The target was a membrane protein from Sulfurifustis variabilis.

Target sequence: MRAAFLAVLAALAAGGCAHTTTPDASALPETERRLAAAREEAAAREARELLALERELTPLERAWGIKLLGIRLTAGGYALDFRYKVLDPRKAAPLVQRRFSPVPYVIVERTGAKLGVPFTEKAGSLRSSVTTAEQIRRGRNYTALFANPGKHARAGDRVTVAFGGFRAERLIVQ

Starting nanobody, numbered sequentially along the chain: DVQLQESGGGLVQAGGSLRLSCAASGSTLSKYMVGWWRQAPGKEREFVARIVNGRLTDLADSVKGRFTISIDSAENTLALQMNRLKPEDTAVYYCFAFRGDEYWGQGTQVTVSS

Here is the predicted structure of the unmutated complex.
Amino acid sequence: MRAAFLAVLAALAAGGCAHTTTPDASALPETERRLAAAREEAAAREARELLALERELTPLERAWGIKLLGIRLTAGGYALDFRYKVLDPRKAAPLVQRRFSPVPYVIVERTGAKLGVPFTEKAGSLRSSVTTAEQIRRGRNYTALFANPGKHARAGDRVTVAFGGFRAERLIVQ
Amino acid sequence: DVQLQESGGGLVQAGGSLRLSCAASGSTLSKYMVGWWRQAPGKEREFVARIVNGRLTDLADSVKGRFTISIDSAENTLALQMNRLKPEDTAVYYCFAFRGDEYWGQGTQVTVSS
Repeated sequence: MRAAFLAVLAALAAGGCAHTTTPDASALPETERRLAAAREEAAAREARELLALERELTPLERAWGIKLLGIRLTAGGYALDFRYKVLDPRKAAPLVQRRFSPVPYVIVERTGAKLGVPFTEKAGSLRSSVTTAEQIRRGRNYTALFANPGKHARAGDRVTVAFGGFRAERLIVQ
Repeated sequence: DVQLQESGGGLVQAGGSLRLSCAASGSTLSKYMVGWWRQAPGKEREFVARIVNGRLTDLADSVKGRFTISIDSAENTLALQMNRLKPEDTAVYYCFAFRGDEYWGQGTQVTVSS
């Protein structure tokens, strides 16, 4: 667009008591304009990625509004990190906000071991910090931690992750 | 087992910044789930931030957008960058590590004046 528009609008600012709307041409310096463009491009990329994921969901993933990202060992093998991306916060709320569901667990198929949420003396259970459904964001990754005392679960083991009615079976521990 | 020592606390004006550091010895932090908790006078110890597996951070809602947690594996240290501090952030901040057992530092005082 030609700079003549901006020059013409600036000249009208001397008019006195008239109600004029002049675009604020000084609102965004060059650095801020580049950051804004980068944010818009990143948001557009994320939106396309989320739509692609939604087209490929399993029946379980669609029912709970998530994309499973797997389960892996952490804390030197003494914990499991079950991770998922939220696509529909309302459907996913029971997984993320756990105050209304039975205590979640992992079953190690090889041994039958049942693994629960880690508990600490000074900080209590290491459950999700999410307390309300409004905190849950579409496109964001979430984790549920499970204690793995005695390293019952090992890399390559097949496990089931359960949250009340949610049940993800035959996951392979990474 | 791991020993944890916090540093970087102090007095700061509201709106200011502090960077807390937690030096670990006796073991490497990569073996642990690590994080920061805080305790204000007369309150229970509350969650601030943690690193689950080096890629996913979890932050309390009250600090999202203001605090950043990071780990330096080469230096075996855990950091908490605290920006736009508020008087409500005043507390003793504790470094935390978990690997079947829990390990805590002795704490560092952060005081945010209005």

All structures and binding effects described here were computed, not measured.

The first variant carried F96S in the binder's CDR3, where the phenylalanine rested against target residues T120 and L126. There was reason to expect that F96S made binding much weaker, so the starting design remained the current lead. The variant could not be placed reliably on the target. A small, polar serine probably left bare a surface that the ring had covered.

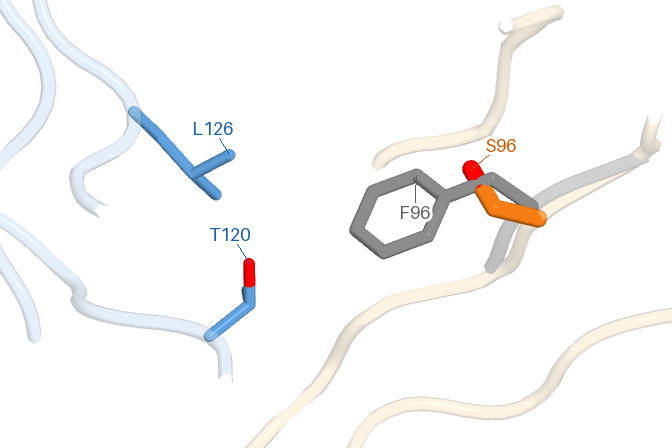
F96S laid onto the earlier pose beside target T120 and L126, with the old side chain gray, the new one orange and target residues blue. In every panel, a dashed line is a polar contact in that particular model; the text counts only contacts that most of the models share.

K31D reversed a charge in CDR1, at a residue whose backbone formed a hydrogen bond with the backbone of target G76. In this binder, the replacement did not appreciably alter predicted binding, and it was not kept. D31 made the same bond, while binder E102 now lay near the like-charged target E121. A contact made through the main chain can plausibly survive very different side chains.

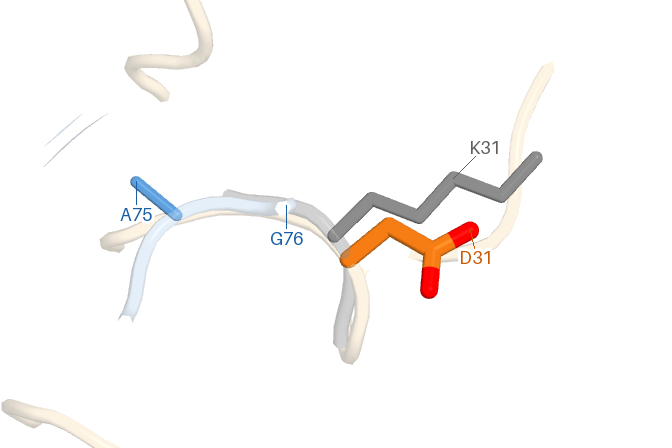
K31D with target A75 and G76.

D58K reversed a charge in CDR2, where the aspartate had no lasting contact with the target. With this replacement, the nanobody ended up a far weaker binder in the prediction, and D58 stayed. No convincing complex emerged, and direct contacts did not explain the loss. One possibility was that lysine added unwelcome positive charge near binder R50 and a target face rich in arginines.

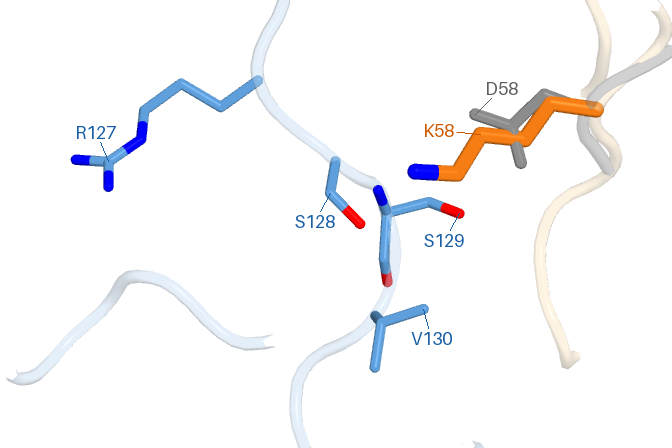
D58K laid onto the earlier pose, near target R127, S128, S129 and V130.

Y32G removed a CDR1 side chain that only grazed target A75. There was reason to expect much weaker binding from this variant, and it was set aside. Its position on the target was uncertain. So faint a contact hardly accounted for the effect, but glycine makes a backbone more flexible, and the tyrosine may have helped hold the loop in shape.

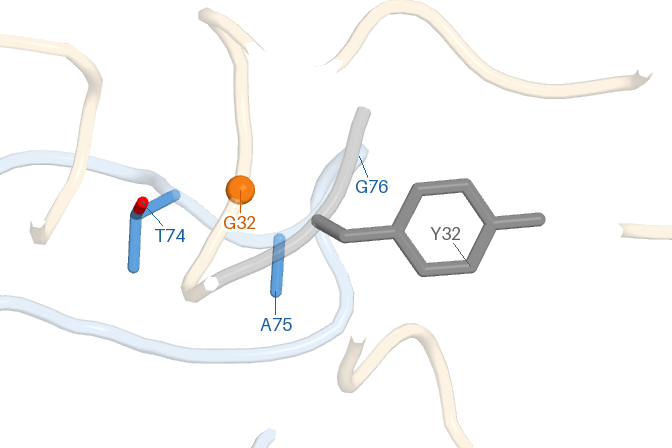
Y32G with target T74, A75 and G76.

In CDR2, N53G replaced an asparagine that was hydrogen-bonded to target D81. The replacement sharply reduced predicted binding and was dropped. The modelling did not settle on a binding mode. Glycine has no side-chain amide to offer a carboxylate, so the loss of that bond, a looser loop or both could have been responsible.

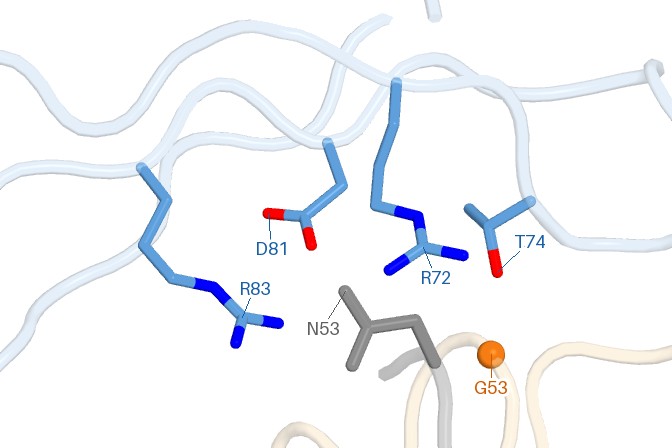
N53G laid onto the earlier pose, with target R72, T74, D81 and R83.

R99F changed a CDR3 arginine that lay against target Y78 and close to the like-charged target K151. With phenylalanine swapped in, the nanobody ended up a weaker predicted binder, so R99 was retained. No dependable pose was found. Removing a repulsion and offering a ring to a tyrosine might look attractive, but the long, flexible arginine apparently suited this spot better than a rigid hydrophobic group.

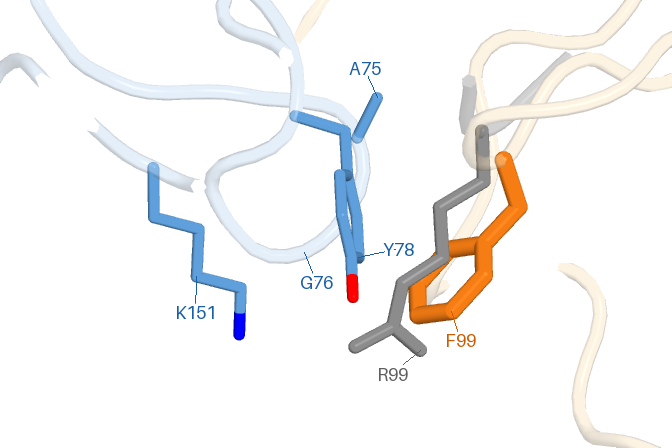
R99F with target A75, G76, Y78 and K151.

Y32S returned to the CDR1 tyrosine that brushed target A75. There was reason to expect that it weakened binding, and the current lead was unchanged. S32 lightly touched target T74, binder K31 gained a backbone hydrogen bond with target A75, and binder R99 was no longer close to target K151. Those seemingly helpful shifts did not explain the decline. Since both serine and glycine fared poorly, the tyrosine's bulk probably supported the surrounding loops.

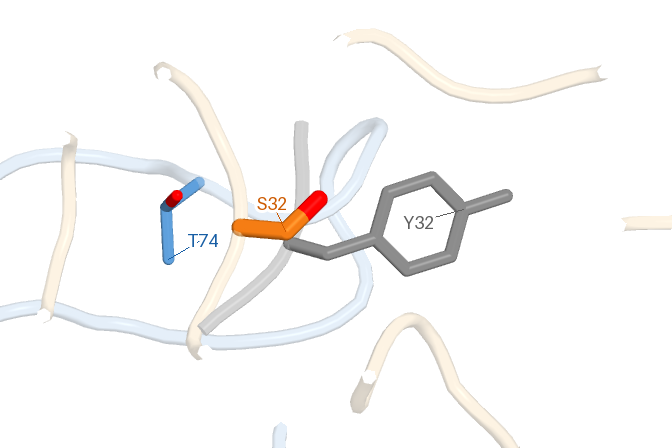
Y32S beside target T74, with the old binder laid onto the new pose.

L56I altered the branching of a CDR2 side chain that packed against target R83 and T143. In this binder, it left predicted binding about the same and was not adopted. I56 still met R83, though it no longer reached T143. The position seemed to tolerate either aliphatic shape, which suggested that its contact with T143 contributed little.

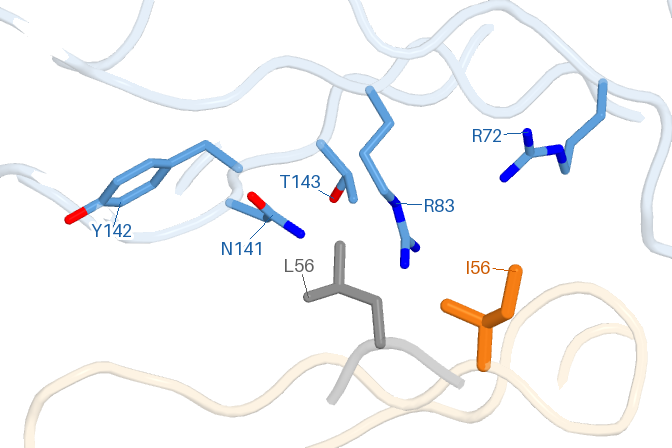
L56I with target R72, R83, N141, Y142 and T143.

G100D added a side chain at a CDR3 position that had only skimmed target Y78. With aspartate in place, the nanobody ended up a stronger binder in the prediction, and this variant became the current lead. D100 packed against Y78, turning a marginal contact into a fuller one. It may also have steadied the loop or offset the positive charge of binder R99 and target K151, although no salt bridge appeared.

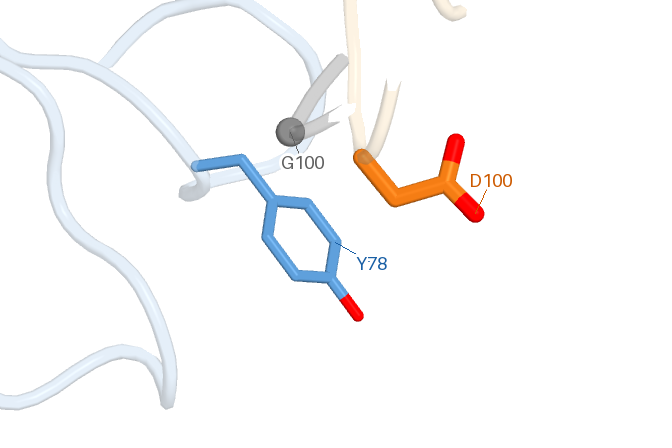
G100D beside target Y78.

F96H, made on the new lead, put a different ring at the CDR3 position that covered target T120 and L126. There was reason to expect a large loss of binding, and F96 was kept. The variant had no trustworthy placement on the target. Histidine is aromatic, but smaller and more polar than phenylalanine. Taken with the serine result, this suggested that the patch needed a large nonpolar side chain.

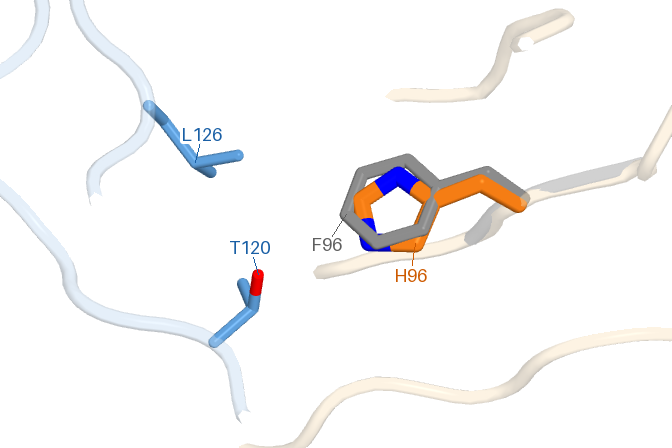
F96H laid onto the earlier pose, with target T120 and L126.

D100V exchanged the CDR3 aspartate lying against target Y78 for a branched hydrophobic residue. The replacement reduced predicted binding relative to the current lead, which kept D100. Valine also packed on Y78, so touching the tyrosine was evidently not the whole benefit. The charge of aspartate, or its compatibility with a tight turn, probably mattered too.

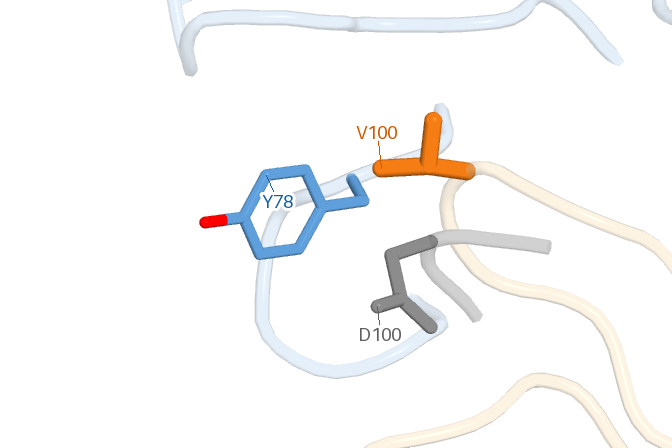
D100V beside target Y78.

T57S removed a methyl group from a CDR2 residue in fleeting contact with target R83. With serine swapped in, the nanobody was predicted to bind much like the current lead, and the replacement was not carried forward. S57 had no persistent target contact, while binder N53 regained the hydrogen bond to target D81 seen in the starting design. The methyl group seemed to add little at this edge of the interface.

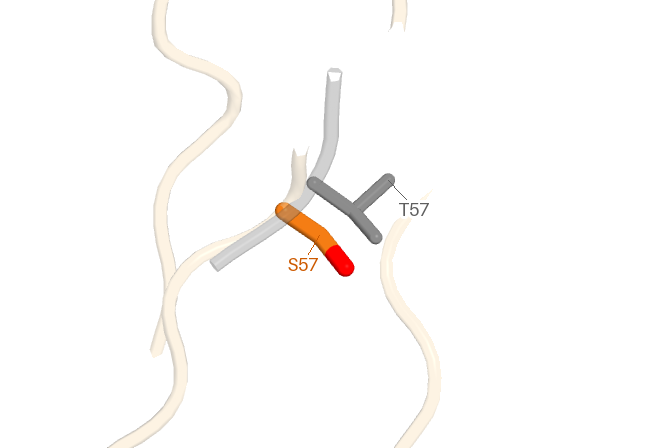
T57S, with no target residue close enough to be drawn.

D100W placed the largest aromatic side chain where the CDR3 aspartate met target Y78. There was reason to expect that it made binding weaker, so D100 again stayed. Tryptophan packed against Y78, as valine had, without matching aspartate. Two hydrophobic residues of very different size had fallen short, which pointed to a preference for a small, polar or acidic side chain.

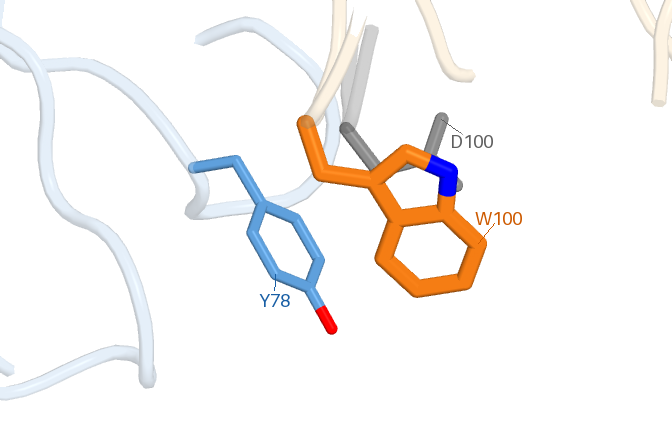
D100W beside target Y78.

E102T shortened and neutralized a CDR3 glutamate that packed on target T120 and E121 and hydrogen-bonded to the backbone of E121. In this binder, it greatly reduced predicted binding and was discarded. The model gave no reliable arrangement of the two proteins. Threonine was probably too short to reach the target backbone, and its hydroxyl is a weaker hydrogen-bond acceptor than a carboxylate.

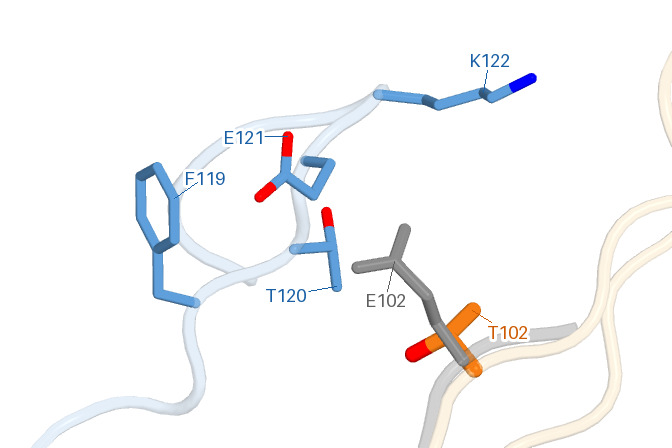
E102T laid onto the earlier pose, with target F119, T120, E121 and K122.

R50A cut back a CDR2 arginine that lay against target L145. With alanine there, the nanobody ended up a much weaker predicted binder, and R50 remained. The variant found no well-defined position on the target. Arginine's long stem can pack against a leucine while its charged tip remains available to polar groups, and alanine probably left a gap where both had been.

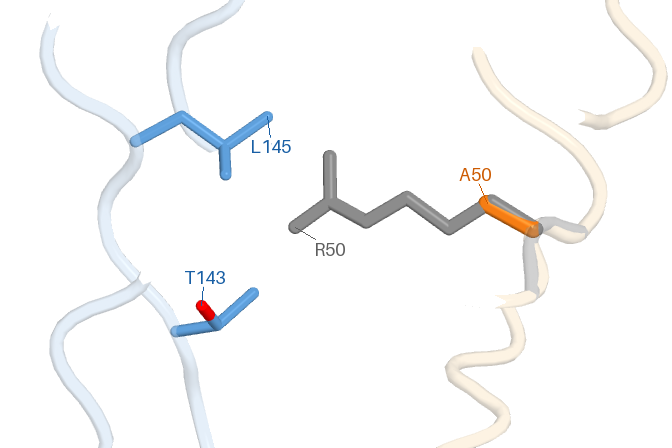
R50A laid onto the earlier pose, with target T143 and L145.

V52D introduced a charge at a CDR2 valine that packed against target T74 and D81. There was reason to expect that V52D made binding stronger, and it joined G100D in the current lead. D52 still packed on T74, and it formed hydrogen bonds with T74 and the backbone of target A75. Nearby, binder R50 gained a salt bridge with target D81 and a hydrogen bond to target T143, though it also approached the like-charged target R83. Binder N53 lost its packing on T74. The likely gain came from this wider polar network, since the carboxylate could accept bonds that a valine side chain could not.

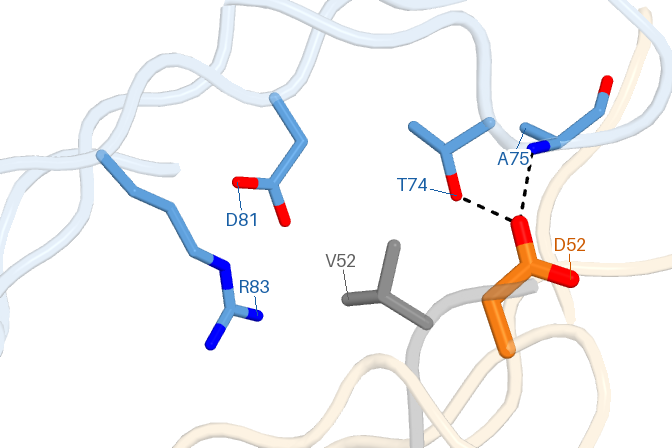
V52D with target T74, A75, D81 and R83.

E102N, made on that lead, put an amide in place of the CDR3 glutamate that contacted target T120 and E121 and bonded to the E121 backbone. The replacement severely reduced predicted binding, so E102 was retained. The resulting complex was too uncertain to interpret. Like threonine, asparagine can form hydrogen bonds but is shorter than glutamate and uncharged. Reach, charge or both seemed necessary, and these variants could not separate the two.

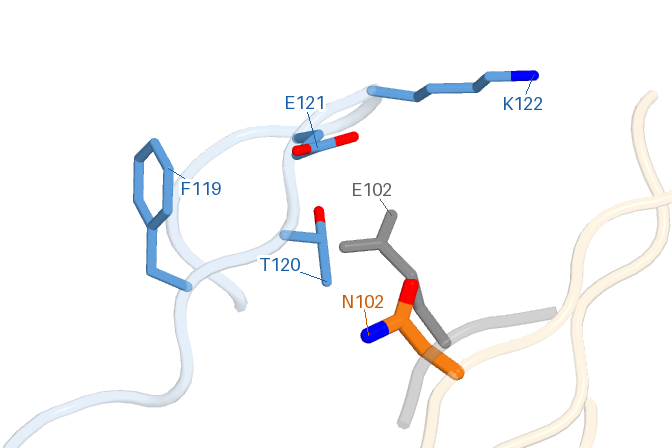
E102N laid onto the earlier pose, with target F119, T120, E121 and K122.

T57S was tried again in the current lead, where the CDR2 threonine now made a backbone hydrogen bond with target R83. With serine in place, the nanobody ended up with about the same predicted binding, and T57 stayed. S57 preserved the bond, binder F98 gained packing on target P118, and binder D58 lost packing on target T143. As at binder position 31, the bond ran through the main chain and seemed indifferent to the side-chain change.

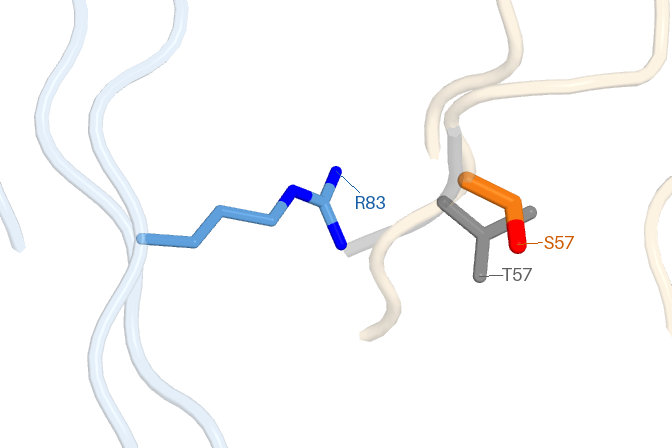
T57S beside target R83.

The best design overall carried V52D/G100D. It was predicted to bind far better than the starting nanobody, although its modelled interface was only moderately certain.

Final sequence: DVQLQESGGGLVQAGGSLRLSCAASGSTLSKYMVGWWRQAPGKEREFVARIDNGRLTDLADSVKGRFTISIDSAENTLALQMNRLKPEDTAVYYCFAFRDDEYWGQGTQVTVSS

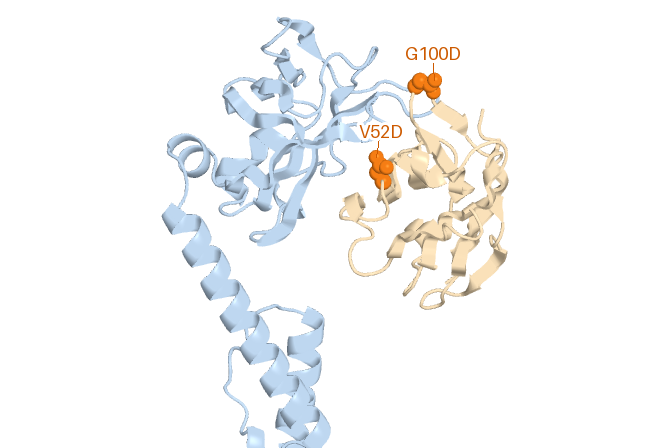
The final complex, with the target pale blue, the binder pale orange and the side chains that differ from the start as orange spheres.

For this target, the predictions favored a polar network from CDR2. Aspartate at binder position 52 bonded to target T74 and A75, while arginine at 50 paired with target D81, bonded to T143 and covered L145. In CDR3, they favored a large nonpolar ring at 96 against target T120, a long acidic side chain at 102 reaching the backbone of target E121, and arginine at 99 with aspartate at 100 against target Y78. Binder M33, F98 and framework residues W37, R45, D61, K64 and W104 also contacted the target in the final model, but were never varied.

The predictions argued against small or polar residues at binder position 96, shorter neutral ones at 102, hydrophobic replacements at 99 or 100, and trimming R50 or N53. They also favored keeping the bulk of Y32 and avoiding lysine at 58, even though those residues had little direct contact when tested. Binder positions 31, 56 and 57 tolerated the replacements tried, but offered no predicted gain.